# Designing a minibinder against a TlpA family protein

The target is a TlpA disulfide reductase family protein from Bacillaceae.

Target sequence: MEQTPSFCLKKYRTDESICLTDYKEKPVLIHLWVAWCPDCIREIPLIEQFHRSISSDDFVILTVNVTGREGTTEQRDKFIKNLSLSVPVLIDEGTTVYDQFGCQSVPTTILLDRKHNIIETYTDRNRFQDILSGISKQLAIRKA

Starting binder: NLEEFLEKMIEIVESNDSDEAEKKLMELVNKYKDKFDEKERKIMFAIFKTLLEIAKQKKKKKQ

Modelled complex:
Amino acid sequence: MEQTPSFCLKKYRTDESICLTDYKEKPVLIHLWVAWCPDCIREIPLIEQFHRSISSDDFVILTVNVTGREGTTEQRDKFIKNLSLSVPVLIDEGTTVYDQFGCQSVPTTILLDRKHNIIETYTDRNRFQDILSGISKQLAIRKA
Amino acid sequence: NLEEFLEKMIEIVESNDSDEAEKKLMELVNKYKDKFDEKERKIMFAIFKTLLEIAKQKKKKKQ
């Protein structure tokens, strides 16, 4: 019936593009953010902590910087450098991916199952613990 | 199961001060670590470390 949106975006400061279809059969967390947003600034370090603690073979984490909603690239670049982020940072084309997933605010975090169906969408009304709960459910699901 | 275990960890973080939460989380992990296989234990540990970080952030704000 309804198809899950798909995308290809360039990684921050590279010519490499990452497509959602590169991660077939893996659950994916997509975190959309901007550097001026206090809730985003608080959540990115938690996402990085979890990313460093888990194997990407079983669960994929992608962050998307929503350039069309950013203030300055200097603020974003400083934030990324200060955190030494290892989690992938993808650069939206304006707000293209943001709009495809129907986001209405930042931060927005989208959880996809192994078939890339949208399981849950999290906003600033959610605690990070809610995201962890959603992740753990996906990780507990065995390959069917 | 892992989902029930996570719910217990979340409750501990939300119901306790950071120091008490860390103590209770470590006790819970030790009690259940042998009930999970190697892959599940890695997931449990990753979630545990992230919840500890959340609890530490709460302590800094209350200081």

Every structure and binding outcome described here is a computational prediction, not a measurement.

## Mutant 1: L6→R, Q57→K

Each mutant is compared with the template, the best design so far, which is initially the starting binder. Binder L6 rests on target S136, and binder Q57 on target L46. What do L6→R and Q57→K do to binding?

They are predicted to impair it, and the template stays. No reliable pose emerges, so the cause is uncertain, but both substitutions bring positive charge to uncharged contacts.

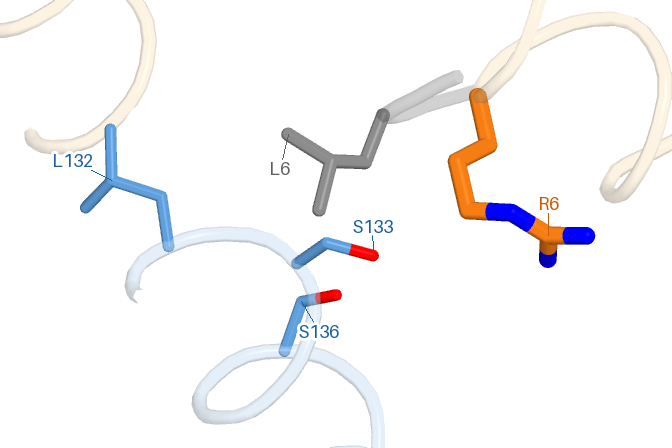
L6→R near target L132, S133 and S136, with the mutant laid onto the earlier design's pose, the old side chain gray, the new one orange and target residues blue. These views use one predicted model apiece and draw its polar contacts as dashes; some don't hold up in repeat predictions, and the text doesn't count them.

## Mutant 2: T50→Y, Q57→D

Binder T50 sits against target F128 and L132, and binder Q57 against target L46. How do T50→Y and Q57→D alter the interaction?

The predicted interaction is greatly diminished, and the pair is dropped. The binder cannot be placed with confidence. Tyrosine may be too large for threonine's space, or aspartate may sit poorly beside a leucine.

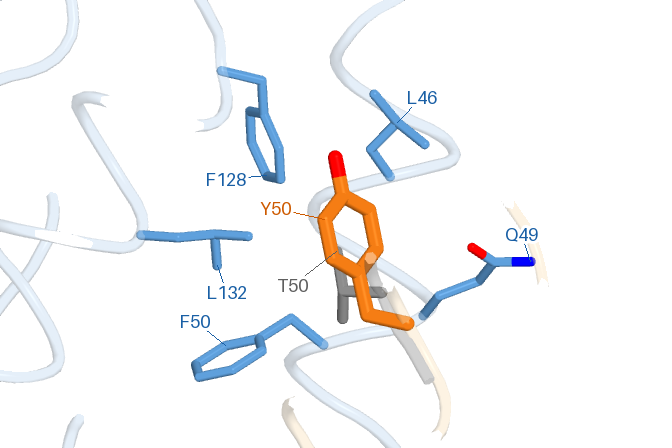
T50→Y with target L46, Q49, F50, F128 and L132.

## Mutant 3: L6→I, A46→L, I54→E

Binder L6 touches target S136, binder A46 meets target F50 and S53, and binder I54 lies on target L46, F128 and Q129. What happens to binding with L6→I, A46→L and I54→E?

Predicted binding falls sharply, so the template stands. There is no dependable pose to inspect. Glutamate on a largely hydrophobic patch is one plausible cause, and crowding by leucine at position 46 is another.

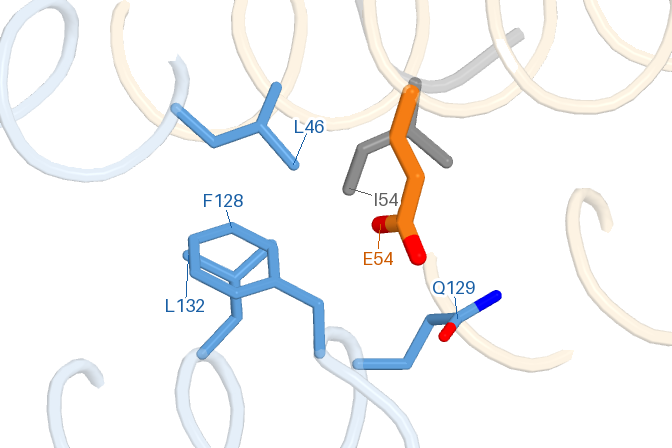
I54→E with target L46, F128, Q129 and L132.

## Mutant 4: I47→Y, I54→V

Binder I47 contacts only target F50, while binder I54 covers target L46, F128 and Q129. Are I47→Y and I54→V harmful or helpful?

Very helpful, by prediction, and this mutant becomes the template. Y47 reaches across target F50, L132 and S136 and hydrogen bonds to the backbone of the latter two. V54 keeps target L46 and Q129. Binder E7 gains contacts with target S133 and S136, and binder I10 with target L132, although binder I43 leaves target L139. The ring probably fills space that isoleucine left open, but valine may share the credit.

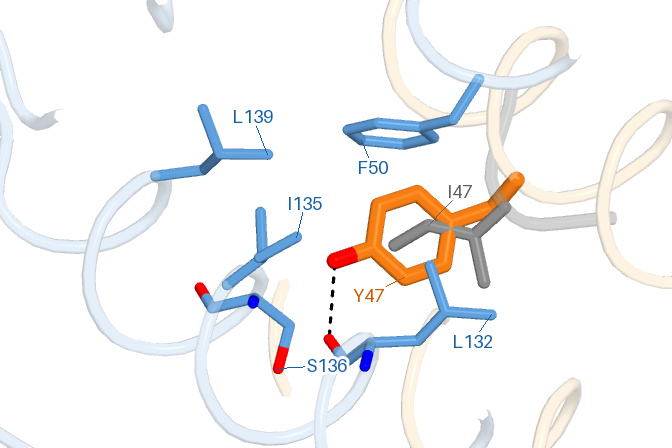
I47→Y with target F50, L132, I135, S136 and L139.

## Mutant 5: E7→K, E14→N, K58→H

Binder E7 hydrogen bonds to target S133 and S136. Binder E14 forms a salt bridge with target R127 but lies near the like charge of target D130. Binder K58 has no lasting contact. Assume E7→K, E14→N and K58→H are introduced: is binding predicted to drop?

No, it is predicted to stay about level, and the template is kept. K7 loses its hold on the serines, N14 hydrogen bonds to target R127 and Q129, and H58 grazes Q129. Neither glutamate seems essential, though gains may be masking losses.

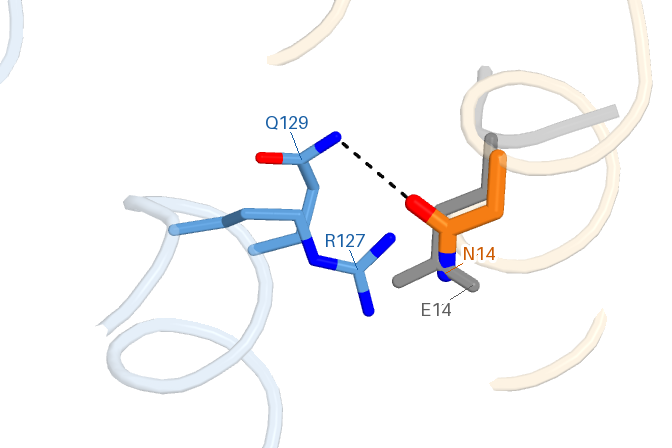
E14→N with target R127 and Q129.

## Mutant 6: E7→Q, E14→N, K49→D

Binder E7 bonds to target S133 and S136, binder E14 pairs with target R127, and binder K49 only brushes target Q49 and S53. What do E7→Q, E14→N and K49→D do to binding?

They leave predicted binding about unchanged and are not adopted. Q7 preserves the serine hydrogen bonds, which need no charge. N14 again bonds to target R127 and Q129, and D49 remains peripheral.

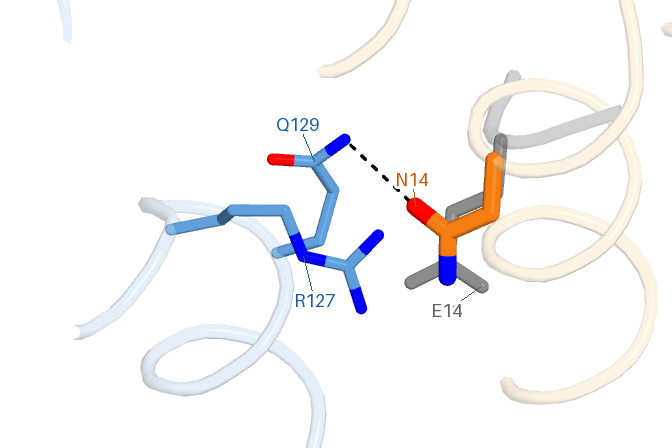
E14→N beside target R127 and Q129.

## Mutant 7: K49→D, L51→G, K58→A

Binder L51 packs against target L132, binder K49 skims target Q49 and S53, and binder K58 makes no regular contact. How do K49→D, L51→G and K58→A alter the interaction?

It is predicted to weaken greatly, and the template stays. D49 touches target Q49, but G51 and A58 hold nothing, and the binder's first helix loses contacts with target S133, S136 and K137. Since mutant 6 tolerates D49, glycine is the main suspect: it removes a hydrophobic contact and tends to destabilize helices.

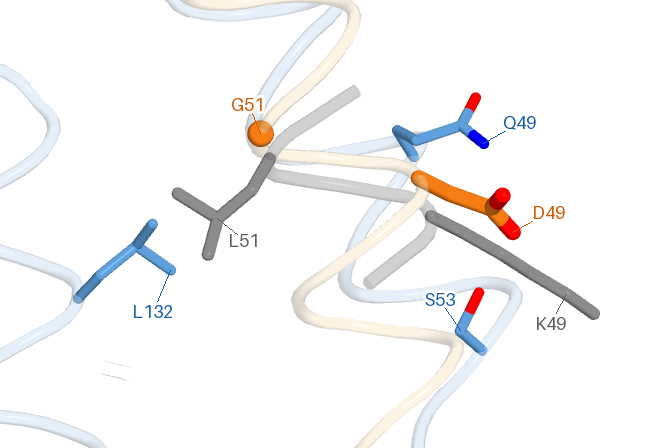
K49→D and L51→G with target Q49, S53 and L132.

## Mutant 8: L6→I, E7→Q, E14→N

In the binder's first helix, L6 touches target S136, E7 bonds to target S133 and S136, and E14 pairs with target R127. What happens to binding with L6→I, E7→Q and E14→N?

It likely stays put, as does the template. I6 and Q7 keep the serine contacts, and N14 bonds to target R127 and Q129. This tolerance of I6 suggests that the other substitutions account for mutant 3.

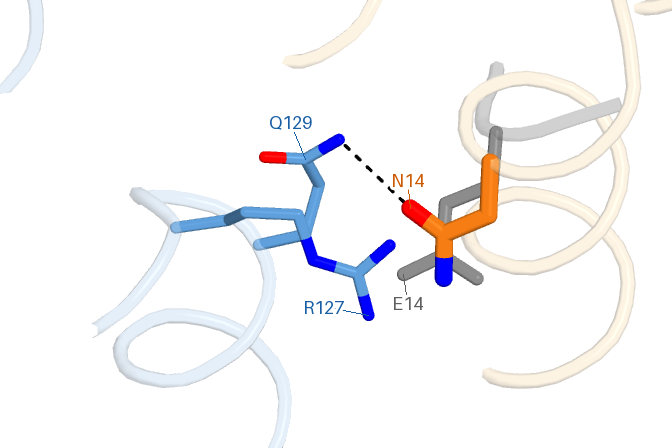
E14→N next to target R127 and Q129.

## Mutant 9: E14→N, Q57→L

Binder E14 has its salt bridge to target R127. Binder Q57 lies on target L46 and hydrogen bonds to the backbone of target R42. Are E14→N and Q57→L harmful or helpful?

Neither, the prediction suggests, so they are set aside. N14 bonds as before, while L57 keeps target L46 without the backbone bond. Hydrophobic packing may compensate for that loss.

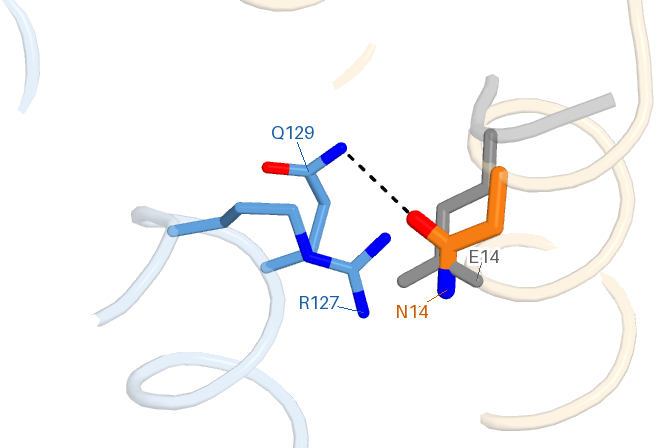
E14→N shown with target R127 and Q129.

## Mutant 10: E3→A, Y47→R, Q63→V

Binder E3 touches target K137 and A140, binder Y47 spans target F50, L132 and S136, and binder Q63 has no stable contact. With E3→A, Y47→R and Q63→V, is binding predicted to drop?

Yes, it is predicted to drop steeply, and the template is retained. No trustworthy pose is found. Exchanging an aromatic ring for a charge in a hydrophobic site is the likeliest cause, though it is not tested alone.

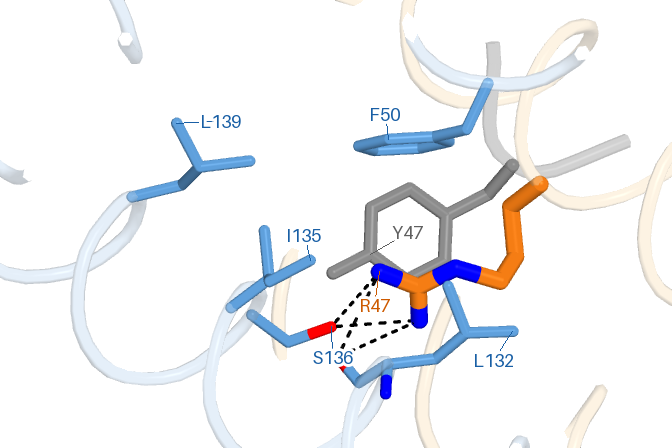
Y47→R with target F50, L132, I135, S136 and L139.

## Mutant 11: L6→M, E14→Y, T50→Q

Binder L6 touches target S136, and binder E14 pairs with target R127. Binder T50 packs against target F50 and L132 and bonds to the F50 backbone. What do L6→M, E14→Y and T50→Q do to binding?

They severely impair predicted binding and are discarded. The binder takes a different pose, with M6 on target R42 and P45, Y14 on target P38, and Q50 against target A35, I41 and F79. As in mutant 2, a larger residue at position 50 may not fit the original site.

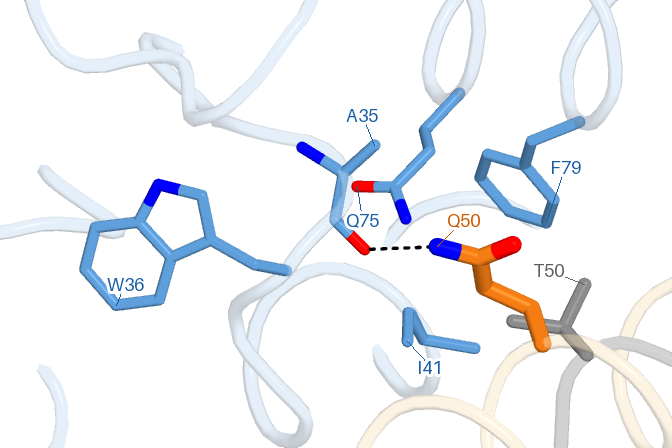
T50→Q with target A35, W36, I41, Q75 and F79, the old binder laid onto the new pose.

## Mutant 12: E14→D, Y47→F

Binder E14 pairs with target R127, and binder Y47 bonds to the backbone of target L132 and S136 while packing there and on target F50. How do E14→D and Y47→F alter the interaction?

The predicted interaction is essentially unaltered, and the template stays. D14 keeps the salt bridge. F47 lacks the hydrogen bonds but extends its packing to target I135 and L139, suggesting that the ring matters more than the hydroxyl.

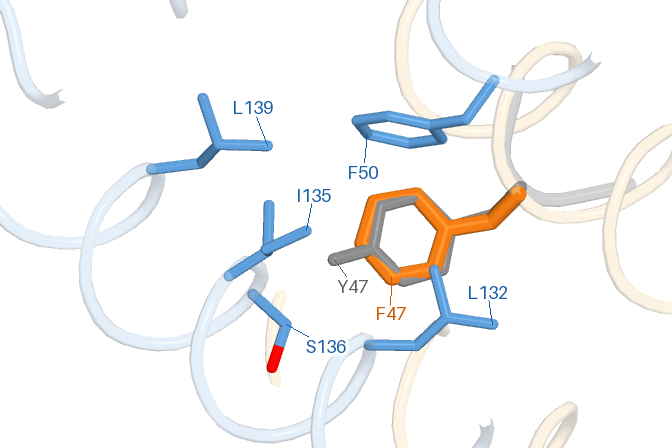
Y47→F with target F50, L132, I135, S136 and L139.

## Mutant 13: I43→V, L51→F, K61→R

Binder I43 touches target I54, binder L51 touches target L132, and binder K61 lies near the like charge of target R42. What happens to binding with I43→V, L51→F and K61→R?

It likely goes down a long way, so none is kept. V43 meets target L139, F51 meets target Q129 and L132, and R61 lies against target R42. Binder E3 loses target K137 and A140. The bulkier F51 may displace the first helix, and the adjacent arginines may repel each other.

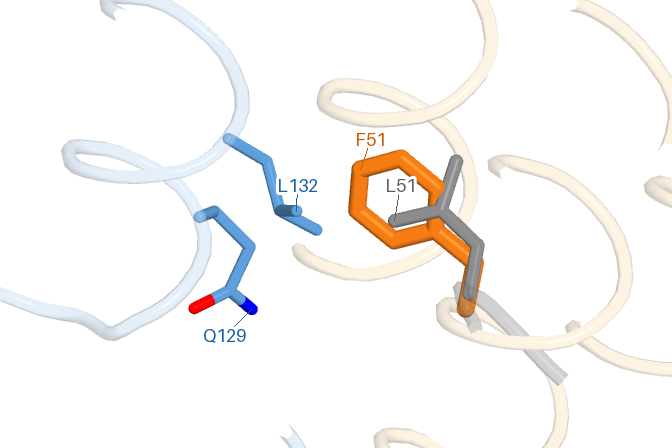
L51→F with target Q129 and L132.

## Mutant 14: K39→R, L52→I, E53→A

Binder K39 and L52 make no consistent target contact in this template, while binder E53 rests on target L46. Are K39→R, L52→I and E53→A harmful or helpful?

Helpful, according to the prediction, and all three enter the template. R39 forms a salt bridge with target D58 and bonds to the backbone of target L139, despite the positive target R142 nearby. Binder I43 and Y47 also gain L139. I52 makes no contact, and A53 hardly any. Arginine's broad hydrogen-bonding head probably helps, as may removing a charge from beside target L46.

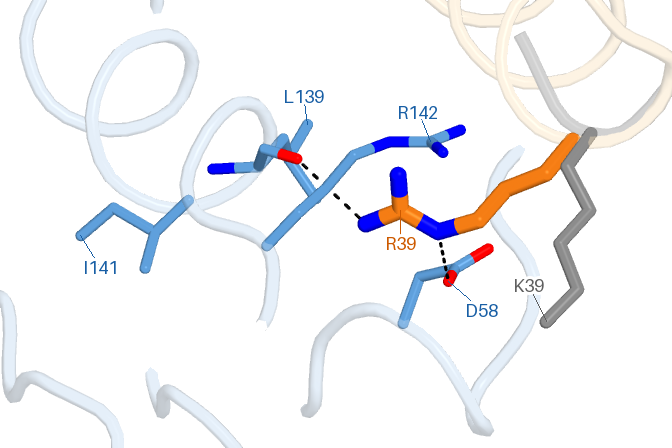
K39→R with target D58, L139, I141 and R142.

## Mutant 15: E3→D, L51→Y

Binder E3 lies against target K137, and binder L51 against target L132. Assume E3→D and L51→Y are introduced: is binding predicted to drop?

Yes, a large drop is predicted, and the template stands. D3 merely grazes target S136, Y51 contacts target Q129 and L132, and binder E7 loses its serine hydrogen bonds. As in mutant 13, a ring at position 51 may dislodge the first helix, though the shorter D3 could contribute.

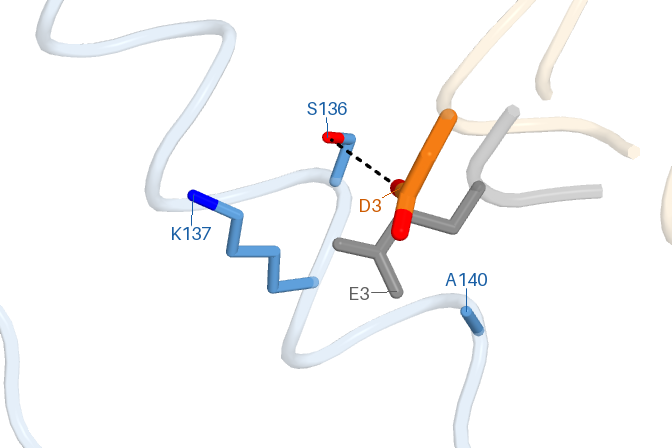
E3→D with target S136, K137 and A140.

## Mutant 16: Y47→F, K62→S

Binder Y47 now covers target F50, L132, S136 and L139 and retains its backbone bonds. Binder K62 has no steady partner. What do Y47→F and K62→S do to binding?

They leave modelled binding much the same and are not carried forward. S62 stays uninvolved, and F47 again trades hydrogen bonds for packing on target I135, apparently an even exchange.

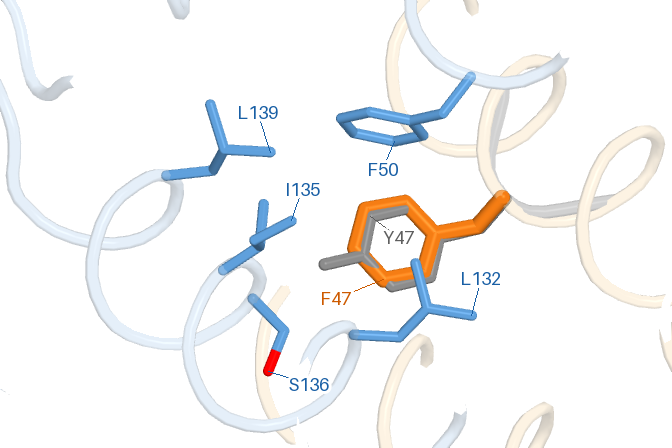
Y47→F among target F50, L132, I135, S136 and L139.

## Mutant 17: A46→K, V54→F

Binder A46 sits against target S53 and I54, and binder V54 against target L46, F128 and Q129. How do A46→K and V54→F alter the interaction?

The predicted interaction is much diminished, and the template stays. K46 adds hydrogen bonds to the backbone of target F50 and I54, and F54 keeps valine's partners, so these contacts do not explain the decline. Both residues may simply be too large for a close fit.

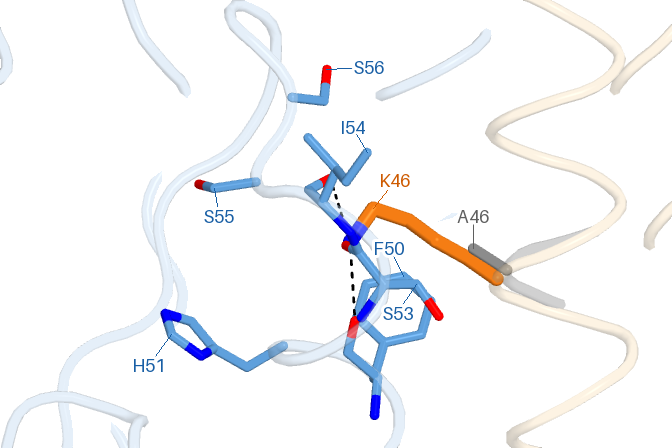
A46→K with target F50, H51, S53, I54, S55 and S56.

## Mutant 18: E14→D, Y47→W

Binder E14 pairs with target R127, and binder Y47 occupies the site formed by target F50, L132, S136 and L139. What happens to binding with E14→D and Y47→W?

It likely goes down, and the pair is dropped. D14 keeps the salt bridge. W47 adds target I135 but loses the backbone bonds, and binder E7 loses its bond to target S136. Since mutant 12 tolerates both D14 and the missing backbone bonds, tryptophan's bulk is the more probable cause.

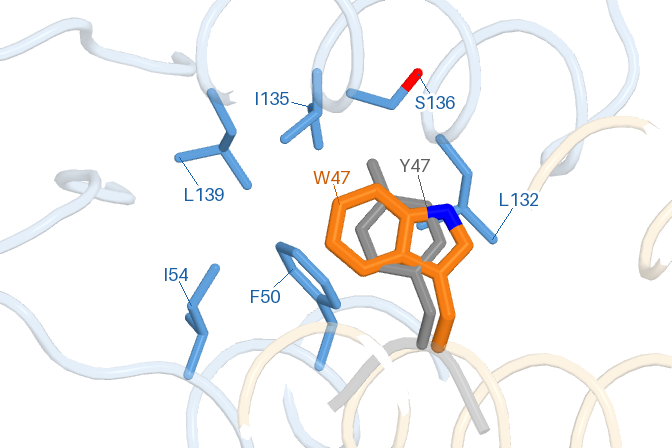
Y47→W with target F50, I54, L132, I135, S136 and L139.

## Mutant 19: F5→T, K61→E

Binder F5 has no persistent target contact, and binder K61 sits near the positive target R42. Are F5→T and K61→E harmful or helpful?

Helpful, the prediction indicates, and this mutant becomes the template. T5 stays off the target, while E61 forms a salt bridge with target R42. Turning repulsion into attraction is the likely reason, though an indirect effect of T5 cannot be excluded.

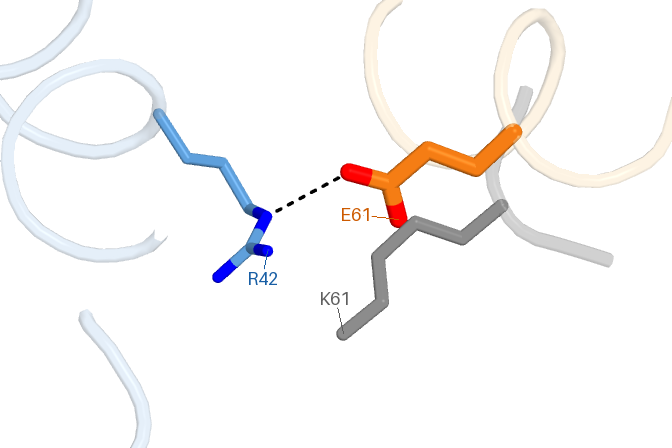
K61→E with target R42.

## What this target wants from a binder

The best design is mutant 19, which carries F5→T, K39→R, I47→Y, L52→I, E53→A, I54→V and K61→E. Its modelled interface is confident, and it is predicted to bind far better than the starting binder.

Final binder: NLEETLEKMIEIVESNDSDEAEKKLMELVNKYKDKFDERERKIMFAYFKTLIAVAKQKKKEKQ

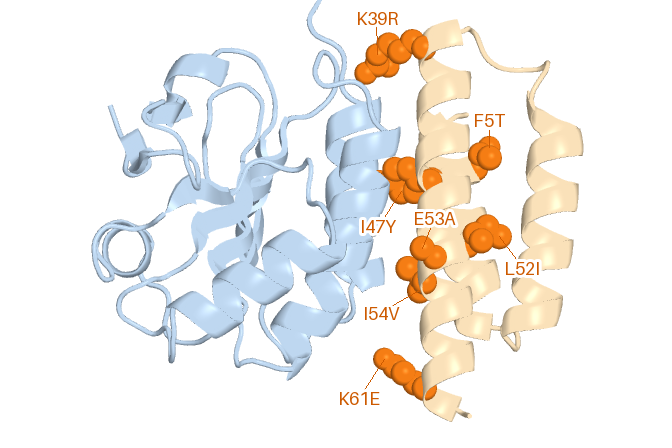
The whole final complex, with the target pale blue, the binder pale orange and side chains that differ from the start as orange spheres.

The predictions favor a hydrophobic center carried by the binder's third helix. Position 47 suits tyrosine or phenylalanine against target F50, L132, S136 and L139. Around it, they favor small residues at 46 and 50, leucine at 51 against target L132, and valine at 54 against target L46 and Q129.

At the ends of that helix, the predictions favor complementary charges: arginine at 39 for target D58, and glutamate at 61 for target R42. Position 57 accepts glutamine or leucine beside target L46. The first helix adds support through binder E3, L6, E7 and I10 along target Q129 to K137, and positions 7 and 14 tolerate several polar side chains.

The predictions argue against tryptophan at 47, charge at 47, 54 or 57, extra bulk at 46, 50 or 54, and glycine or an aromatic ring at 51. Each of these preferences is inferred from mutants with several substitutions, so the contribution of any single residue remains uncertain.